# Side-chain edits in a minibinder against a Streptomyces kinase

The target is a kinase from Streptomyces.

Target sequence: MSYAPKRVSAGLVILVGPPAVGKSTFVQHLVQTGKISQEAVASTDAIREELARSSVVSARDTSHAELVADERDRQLLKTLAAGCTALAESTNVTRRARARLVAIARQQCITVTVLRFEQSREVLFQQNAERERRDVSDAVVGDLASIMDQEADRGQLYADGAAWVHDVPGRGQGISAAEAAQLFAFNRFIRR

Starting binder sequence: MKIYEFKLDGKYYILFVREGPDNNTYYIYDELDDLLLEFTVSSDKPKDVLSIAKRELKRFLKNR

All structures and binding changes described here are computational predictions rather than experimental observations.

## 1. Leu32Phe + Arg64Tyr

Each mutant is compared with the template, the best design so far, which is initially the starting binder. Its loop residue Leu32 rests against Ala65, Val68 and Ala69 of a target helix, while its terminal Arg64 grazes the target's Ser63.

The mutant ranks worse and cannot be placed reliably on the target. Phenylalanine may be too bulky for this patch, but the paired edits leave the cause open.

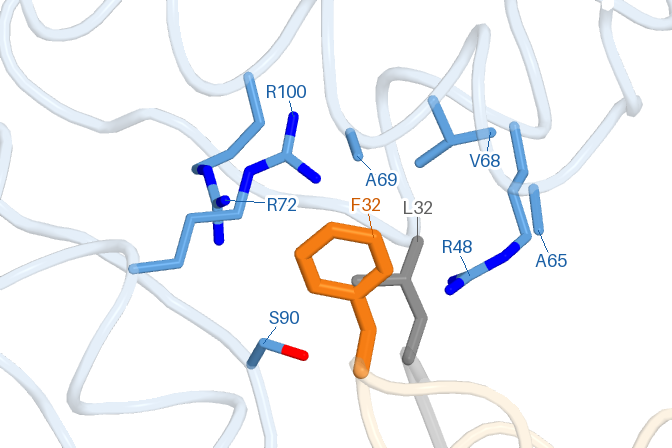
Leu32Phe near the target's Ala65, Val68 and Ala69, with the old side chain gray, the new one orange and target residues blue. The close-ups each come from a single predicted structure, whose polar contacts are dashed; the text counts only contacts that most of the models share.

## 2. Asp33Tyr

In the same binder loop, Asp33 hydrogen-bonds to the target's Thr91 and touches its Leu144.

Tyrosine here is expected to hurt binding, and the modelled binding mode becomes uncertain. A large ring probably makes a poor substitute for a compact carboxylate beside the target's polar loop.

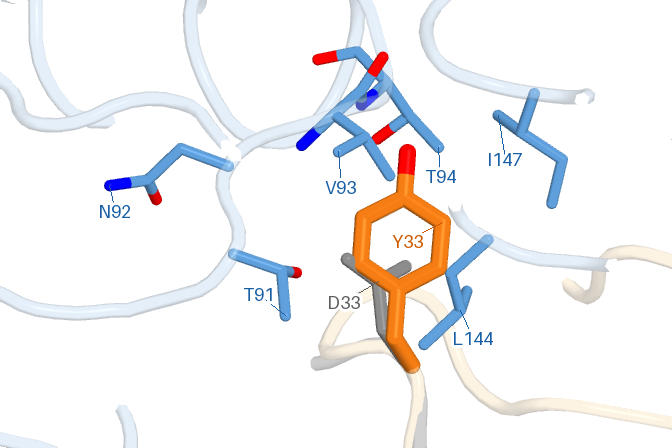
Asp33Tyr, overlaid on the earlier design's pose, beside target residues Thr91 to Thr94 and Leu144.

## 3. Leu32Trp

This edit enlarges the binder leucine that meets the target's Ala65, Val68 and Ala69.

Predicted affinity decreases, with no dependable placement of the binder. Since the phenylalanine mutant fares similarly, the patch seems to suit an aliphatic side chain better than a rigid aromatic one.

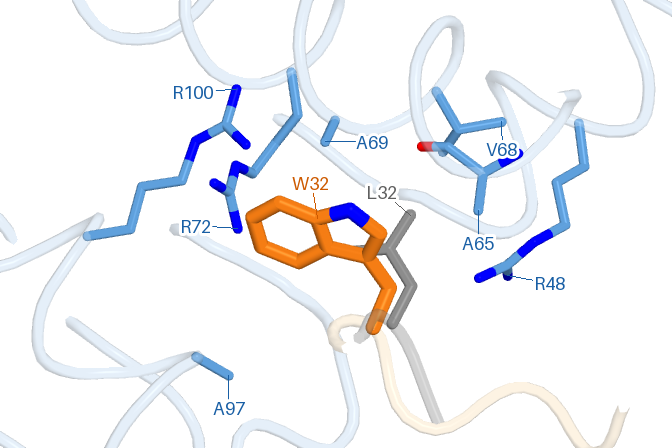
Leu32Trp with the target's Ala65, Val68, Ala69 and neighboring arginines.

## 4. Ile3Leu + Arg64Glu

Ile3, in the binder's first strand, lightly brushes the target's Ser146, Ile147 and Gln150. Binder Arg64 has only its marginal contact with target Ser63.

Predicted affinity is essentially unchanged, so the starting binder remains the template. Leu3 lies against the target's Ile147 and Glu151, and Glu64 reaches its Thr62, while binder Asp34 loses its packing with target Arg48. These shifts may be peripheral, or may cancel.

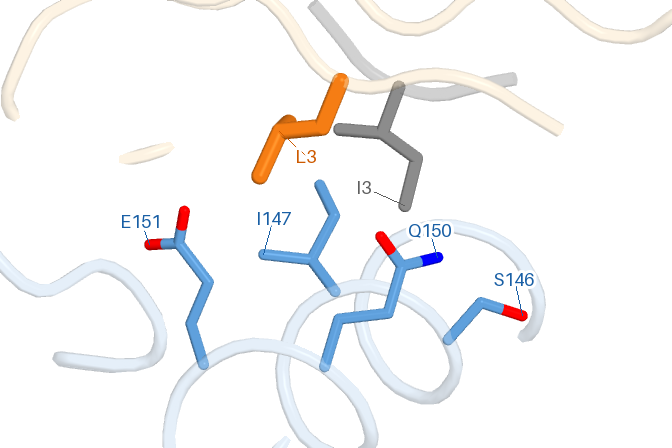
Ile3Leu beside the target's Ser146, Ile147, Gln150 and Glu151.

## 5. Asp34Tyr

The binder's loop residue Asp34 lies against Arg48 of a target helix and forms a salt bridge with it.

The edit is predicted to stabilize the complex, and this mutant becomes the template. Tyr34 gives up the salt bridge but keeps the contact with Arg48. An aromatic ring offers arginine a broad surface and costs less to strip of water than a carboxylate, which may outweigh the lost charge pair.

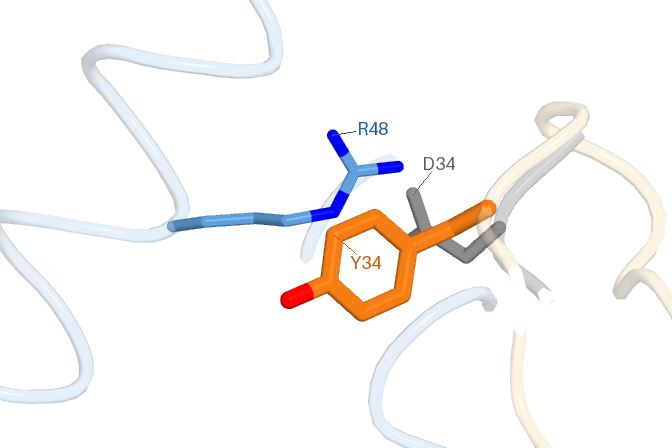
Asp34Tyr next to the target's Arg48.

## 6. Asp33Glu

Binder Asp33, which hydrogen-bonds to the target's Thr91 and touches both it and Leu144, is lengthened by one methylene group.

Predicted affinity increases greatly, and the edit is carried forward. Glu33 hydrogen-bonds to the target's Thr91 and Thr94 and to the backbone of Asn92, Val93 and Thr94, nestling against those three residues. The extra reach apparently brings the carboxylate into a cluster of donors that aspartate cannot fully use. Nearby, binder Tyr34 gains packing and a hydrogen bond with target Thr44.

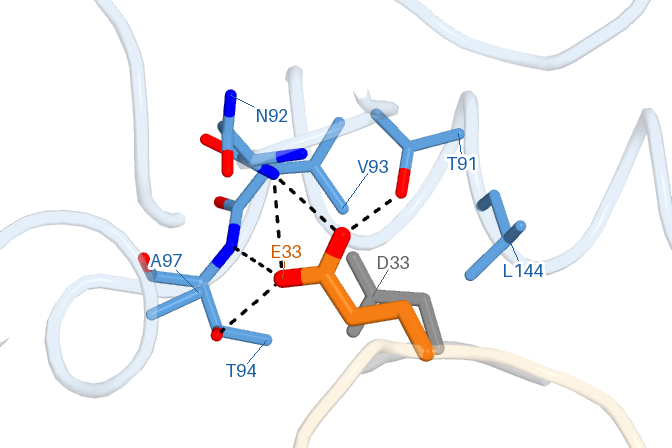
Asp33Glu at the target loop running from Thr91 to Thr94.

## 7. Tyr27Arg

Tyr27, in the binder's third strand, leans on Ala139 of a target helix.

With arginine in its place the design ranks better, and Arg27 joins the template. It forms a salt bridge with the target's Asp143, already a partner of binder Arg18 and Tyr29. Complementing this acidic residue is probably worth more than covering a small alanine.

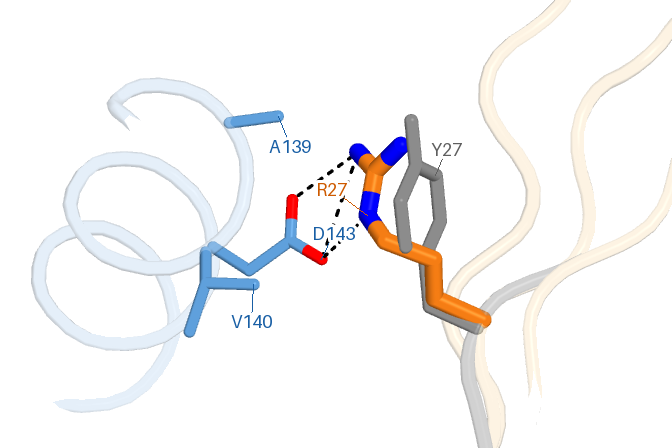
Tyr27Arg with the target's Ala139, Val140 and Asp143.

## 8. Leu32Asn + Glu33Asp

Binder Leu32 covers the target's Ala65, Val68 and Ala69, and its neighbor Glu33 holds the hydrogen-bond network with target residues Thr91 to Thr94.

Together the edits are predicted to destabilize the complex severely, and neither is kept. Asn32 exchanges the nonpolar contacts for a hydrogen bond to the backbone of target Ala65. Asp33 retreats to the target's Thr91 and Leu144, and binder Tyr34 loses its hold on target Thr44 and Asp45. Undoing the glutamate edit probably explains much of the loss, although the share due to asparagine cannot be separated.

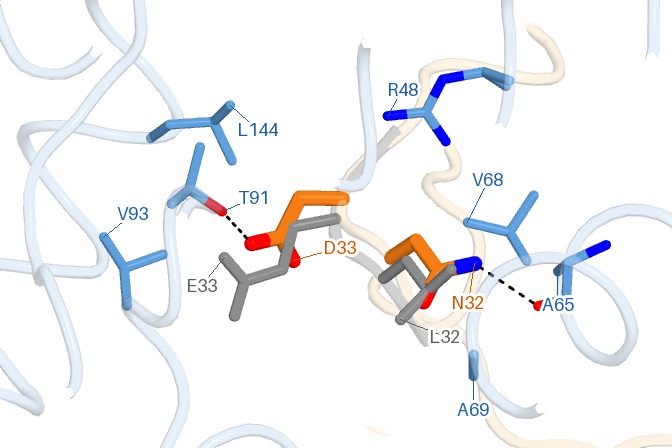
Leu32Asn + Glu33Asp among the target's Ala65, Val68, Ala69, Thr91, Val93 and Leu144.

## 9. Tyr12His

In the binder's second strand, Tyr12 lies against the target's helical residue Arg96.

The mutant ranks level with the template and is set aside. His12 preserves the contact and adds a hydrogen bond to Arg96. However, binder Glu5 stops packing against that arginine and sits near the like-charged target Glu151, which may offset any gain.

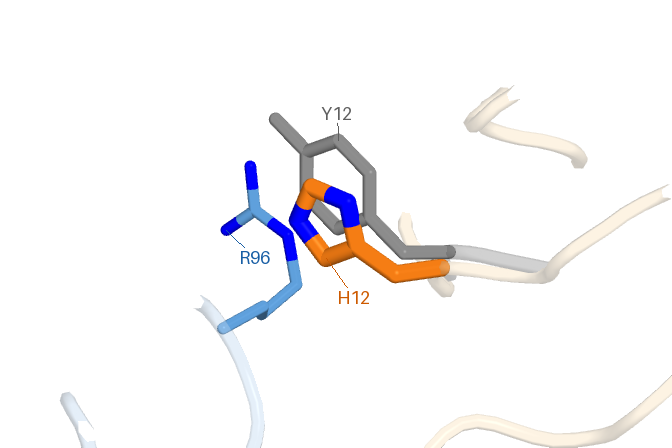
Tyr12His beside the target's Arg96.

## 10. Arg64Asn

In the current template, the binder's terminal Arg64 forms a salt bridge with the target's Asp61.

Predicted affinity hardly moves, and the template stands. Asn64 touches target Thr62 instead. A salt bridge at a chain end is often mobile and exposed to water, so this one plausibly contributes little.

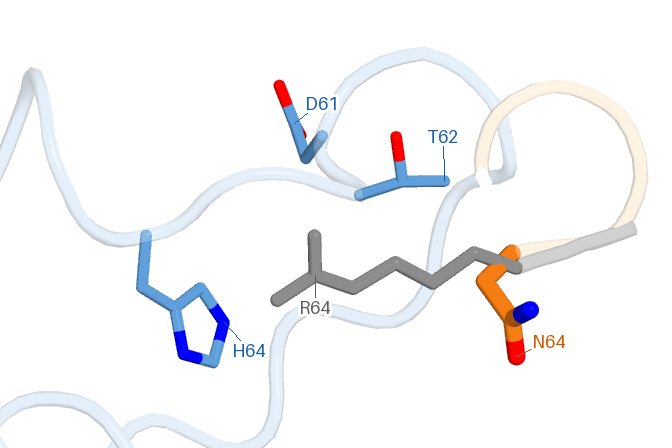
Arg64Asn near the target's Asp61, Thr62 and His64.

## 11. Phe16Val + Arg64Asn

Phe16, in the binder's second strand, spreads across Asp143, Ser146 and Ile147 of a target helix. Binder Arg64 pairs with target Asp61.

The combination is expected to help binding, and both edits enter the template. Val16 touches only Asp143, Asn64 has no persistent target contact, and binder Arg18 gains a hydrogen bond to target Ser146. Because Arg64Asn alone is neutral on the same template, Phe16Val is the likely source of the gain. Valine suits a strand, and its smaller size may let Arg18 settle against the helix.

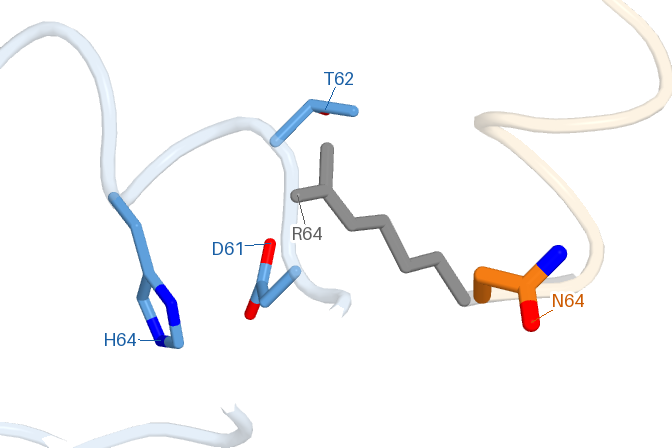
The Arg64Asn edit of this mutant, with the target's Asp61, Thr62 and His64.

## 12. Tyr12His

Binder Tyr12, still resting on the target's Arg96, is replaced by histidine in the updated template.

Again there is no appreciable change in predicted affinity, and tyrosine stays. His12 both touches and hydrogen-bonds to Arg96, this time without other contacts shifting. The two rings therefore seem about equally suited to this arginine, with no need to invoke an offsetting loss.

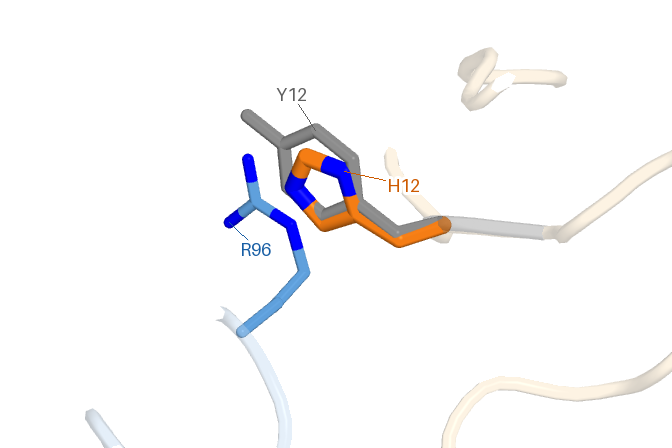
Tyr12His in the updated template, against the target's Arg96.

## 13. Asp30Gln + Leu36Ala

The binder's loop residue Asp30 contacts target Ala65, while Leu36, in its fourth strand, contacts target Thr62.

The pair is predicted to leave the stability of the complex about the same and is not adopted. Gln30 spans both Thr62 and Ala65, whereas Ala36 makes no lasting target contact. Binder Tyr34 shifts its hydrogen bond with target Thr44 to that residue's backbone. Glutamine may be covering surface that leucine vacates.

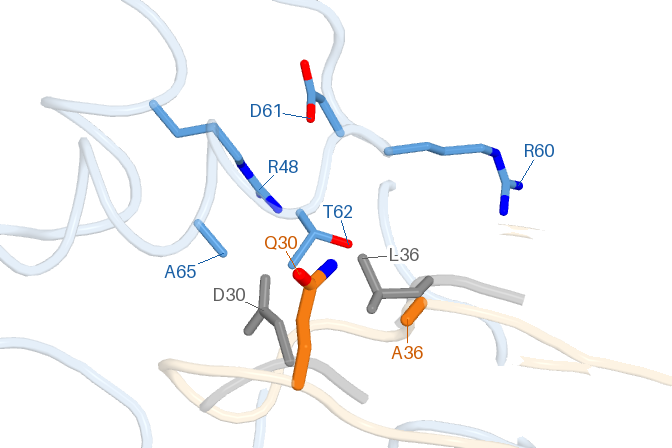
Asp30Gln + Leu36Ala near the target's Arg48, Thr62 and Ala65.

## 14. Asp30Gln

Here binder Asp30, adjoining the target's Ala65, is edited with Leu36 left in place.

This mutant ranks neither better nor worse, so aspartate is retained. Gln30 touches Ala65 alone, and binder Tyr34 again turns to the backbone of target Thr44. The negative charge at position 30 appears dispensable, and comparison with the preceding mutant suggests that Leu36 is too, at least alongside Gln30.

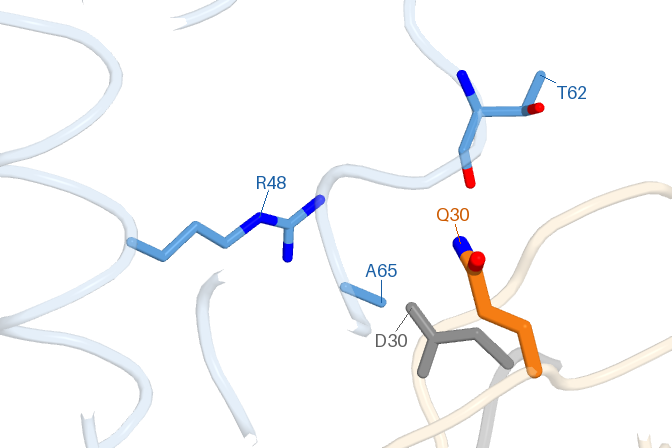
Asp30Gln with the target's Arg48, Thr62 and Ala65.

## 15. Val16Pro

Val16 sits within the binder's second strand and touches the target's Asp143.

Predicted affinity decreases sharply, and valine is kept. Pro16 has no stable target contact, and binder Lys11 loses its packing with target Glu66 and approaches the like-charged Arg96. Binder Ile3 and Glu5 also lose contacts. Proline lacks a backbone amide hydrogen and restricts the chain, so it probably distorts the sheet that positions these residues.

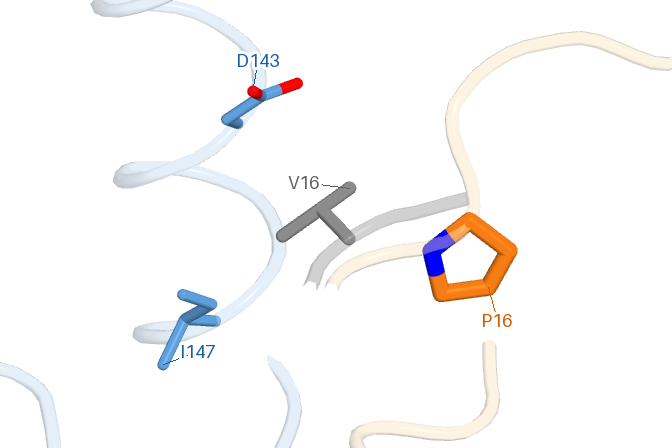
Val16Pro beside the target's Asp143 and Ile147.

## The resulting design and the target's preferences

The best design overall is mutant 11, carrying Phe16Val + Tyr27Arg + Asp33Glu + Asp34Tyr + Arg64Asn. It ranks far better than the starting binder, and its interface is predicted with confidence.

Final binder sequence: MKIYEFKLDGKYYILVVREGPDNNTYRIYDELEYLLLEFTVSSDKPKDVLSIAKRELKRFLKNN

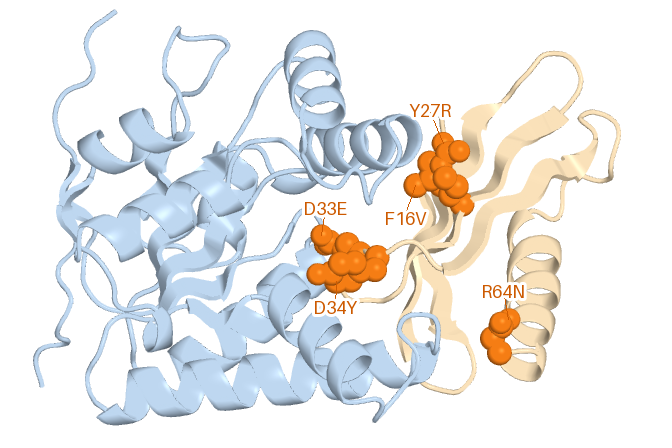
The final complex, with the target pale blue, the binder pale orange and the side chains that differ from the start shown as orange spheres.

The predictions place most weight on binder loop positions 32 to 34. They favor leucine at 32 against the target's Ala65, Val68 and Ala69, glutamate at 33 to reach the donors of its Thr91 to Thr94 loop, and tyrosine at 34 against its Arg48 and Thr44.

Around the target's Asp143, they favor arginine at binder position 27 and a compact, strand-forming valine at 16, alongside the unedited Arg18 and Tyr29. Salt bridges from binder Glu5, Lys11 and Glu31 to target Arg96, Glu66 and Arg100, respectively, complete the modelled interface, though their importance is untested. Binder positions 3, 12, 30, 36 and 64 appear tolerant of the edits tried.

The predictions disfavor aromatic bulk at binder positions 32 and 33, a shorter acid at 33, and proline at 16.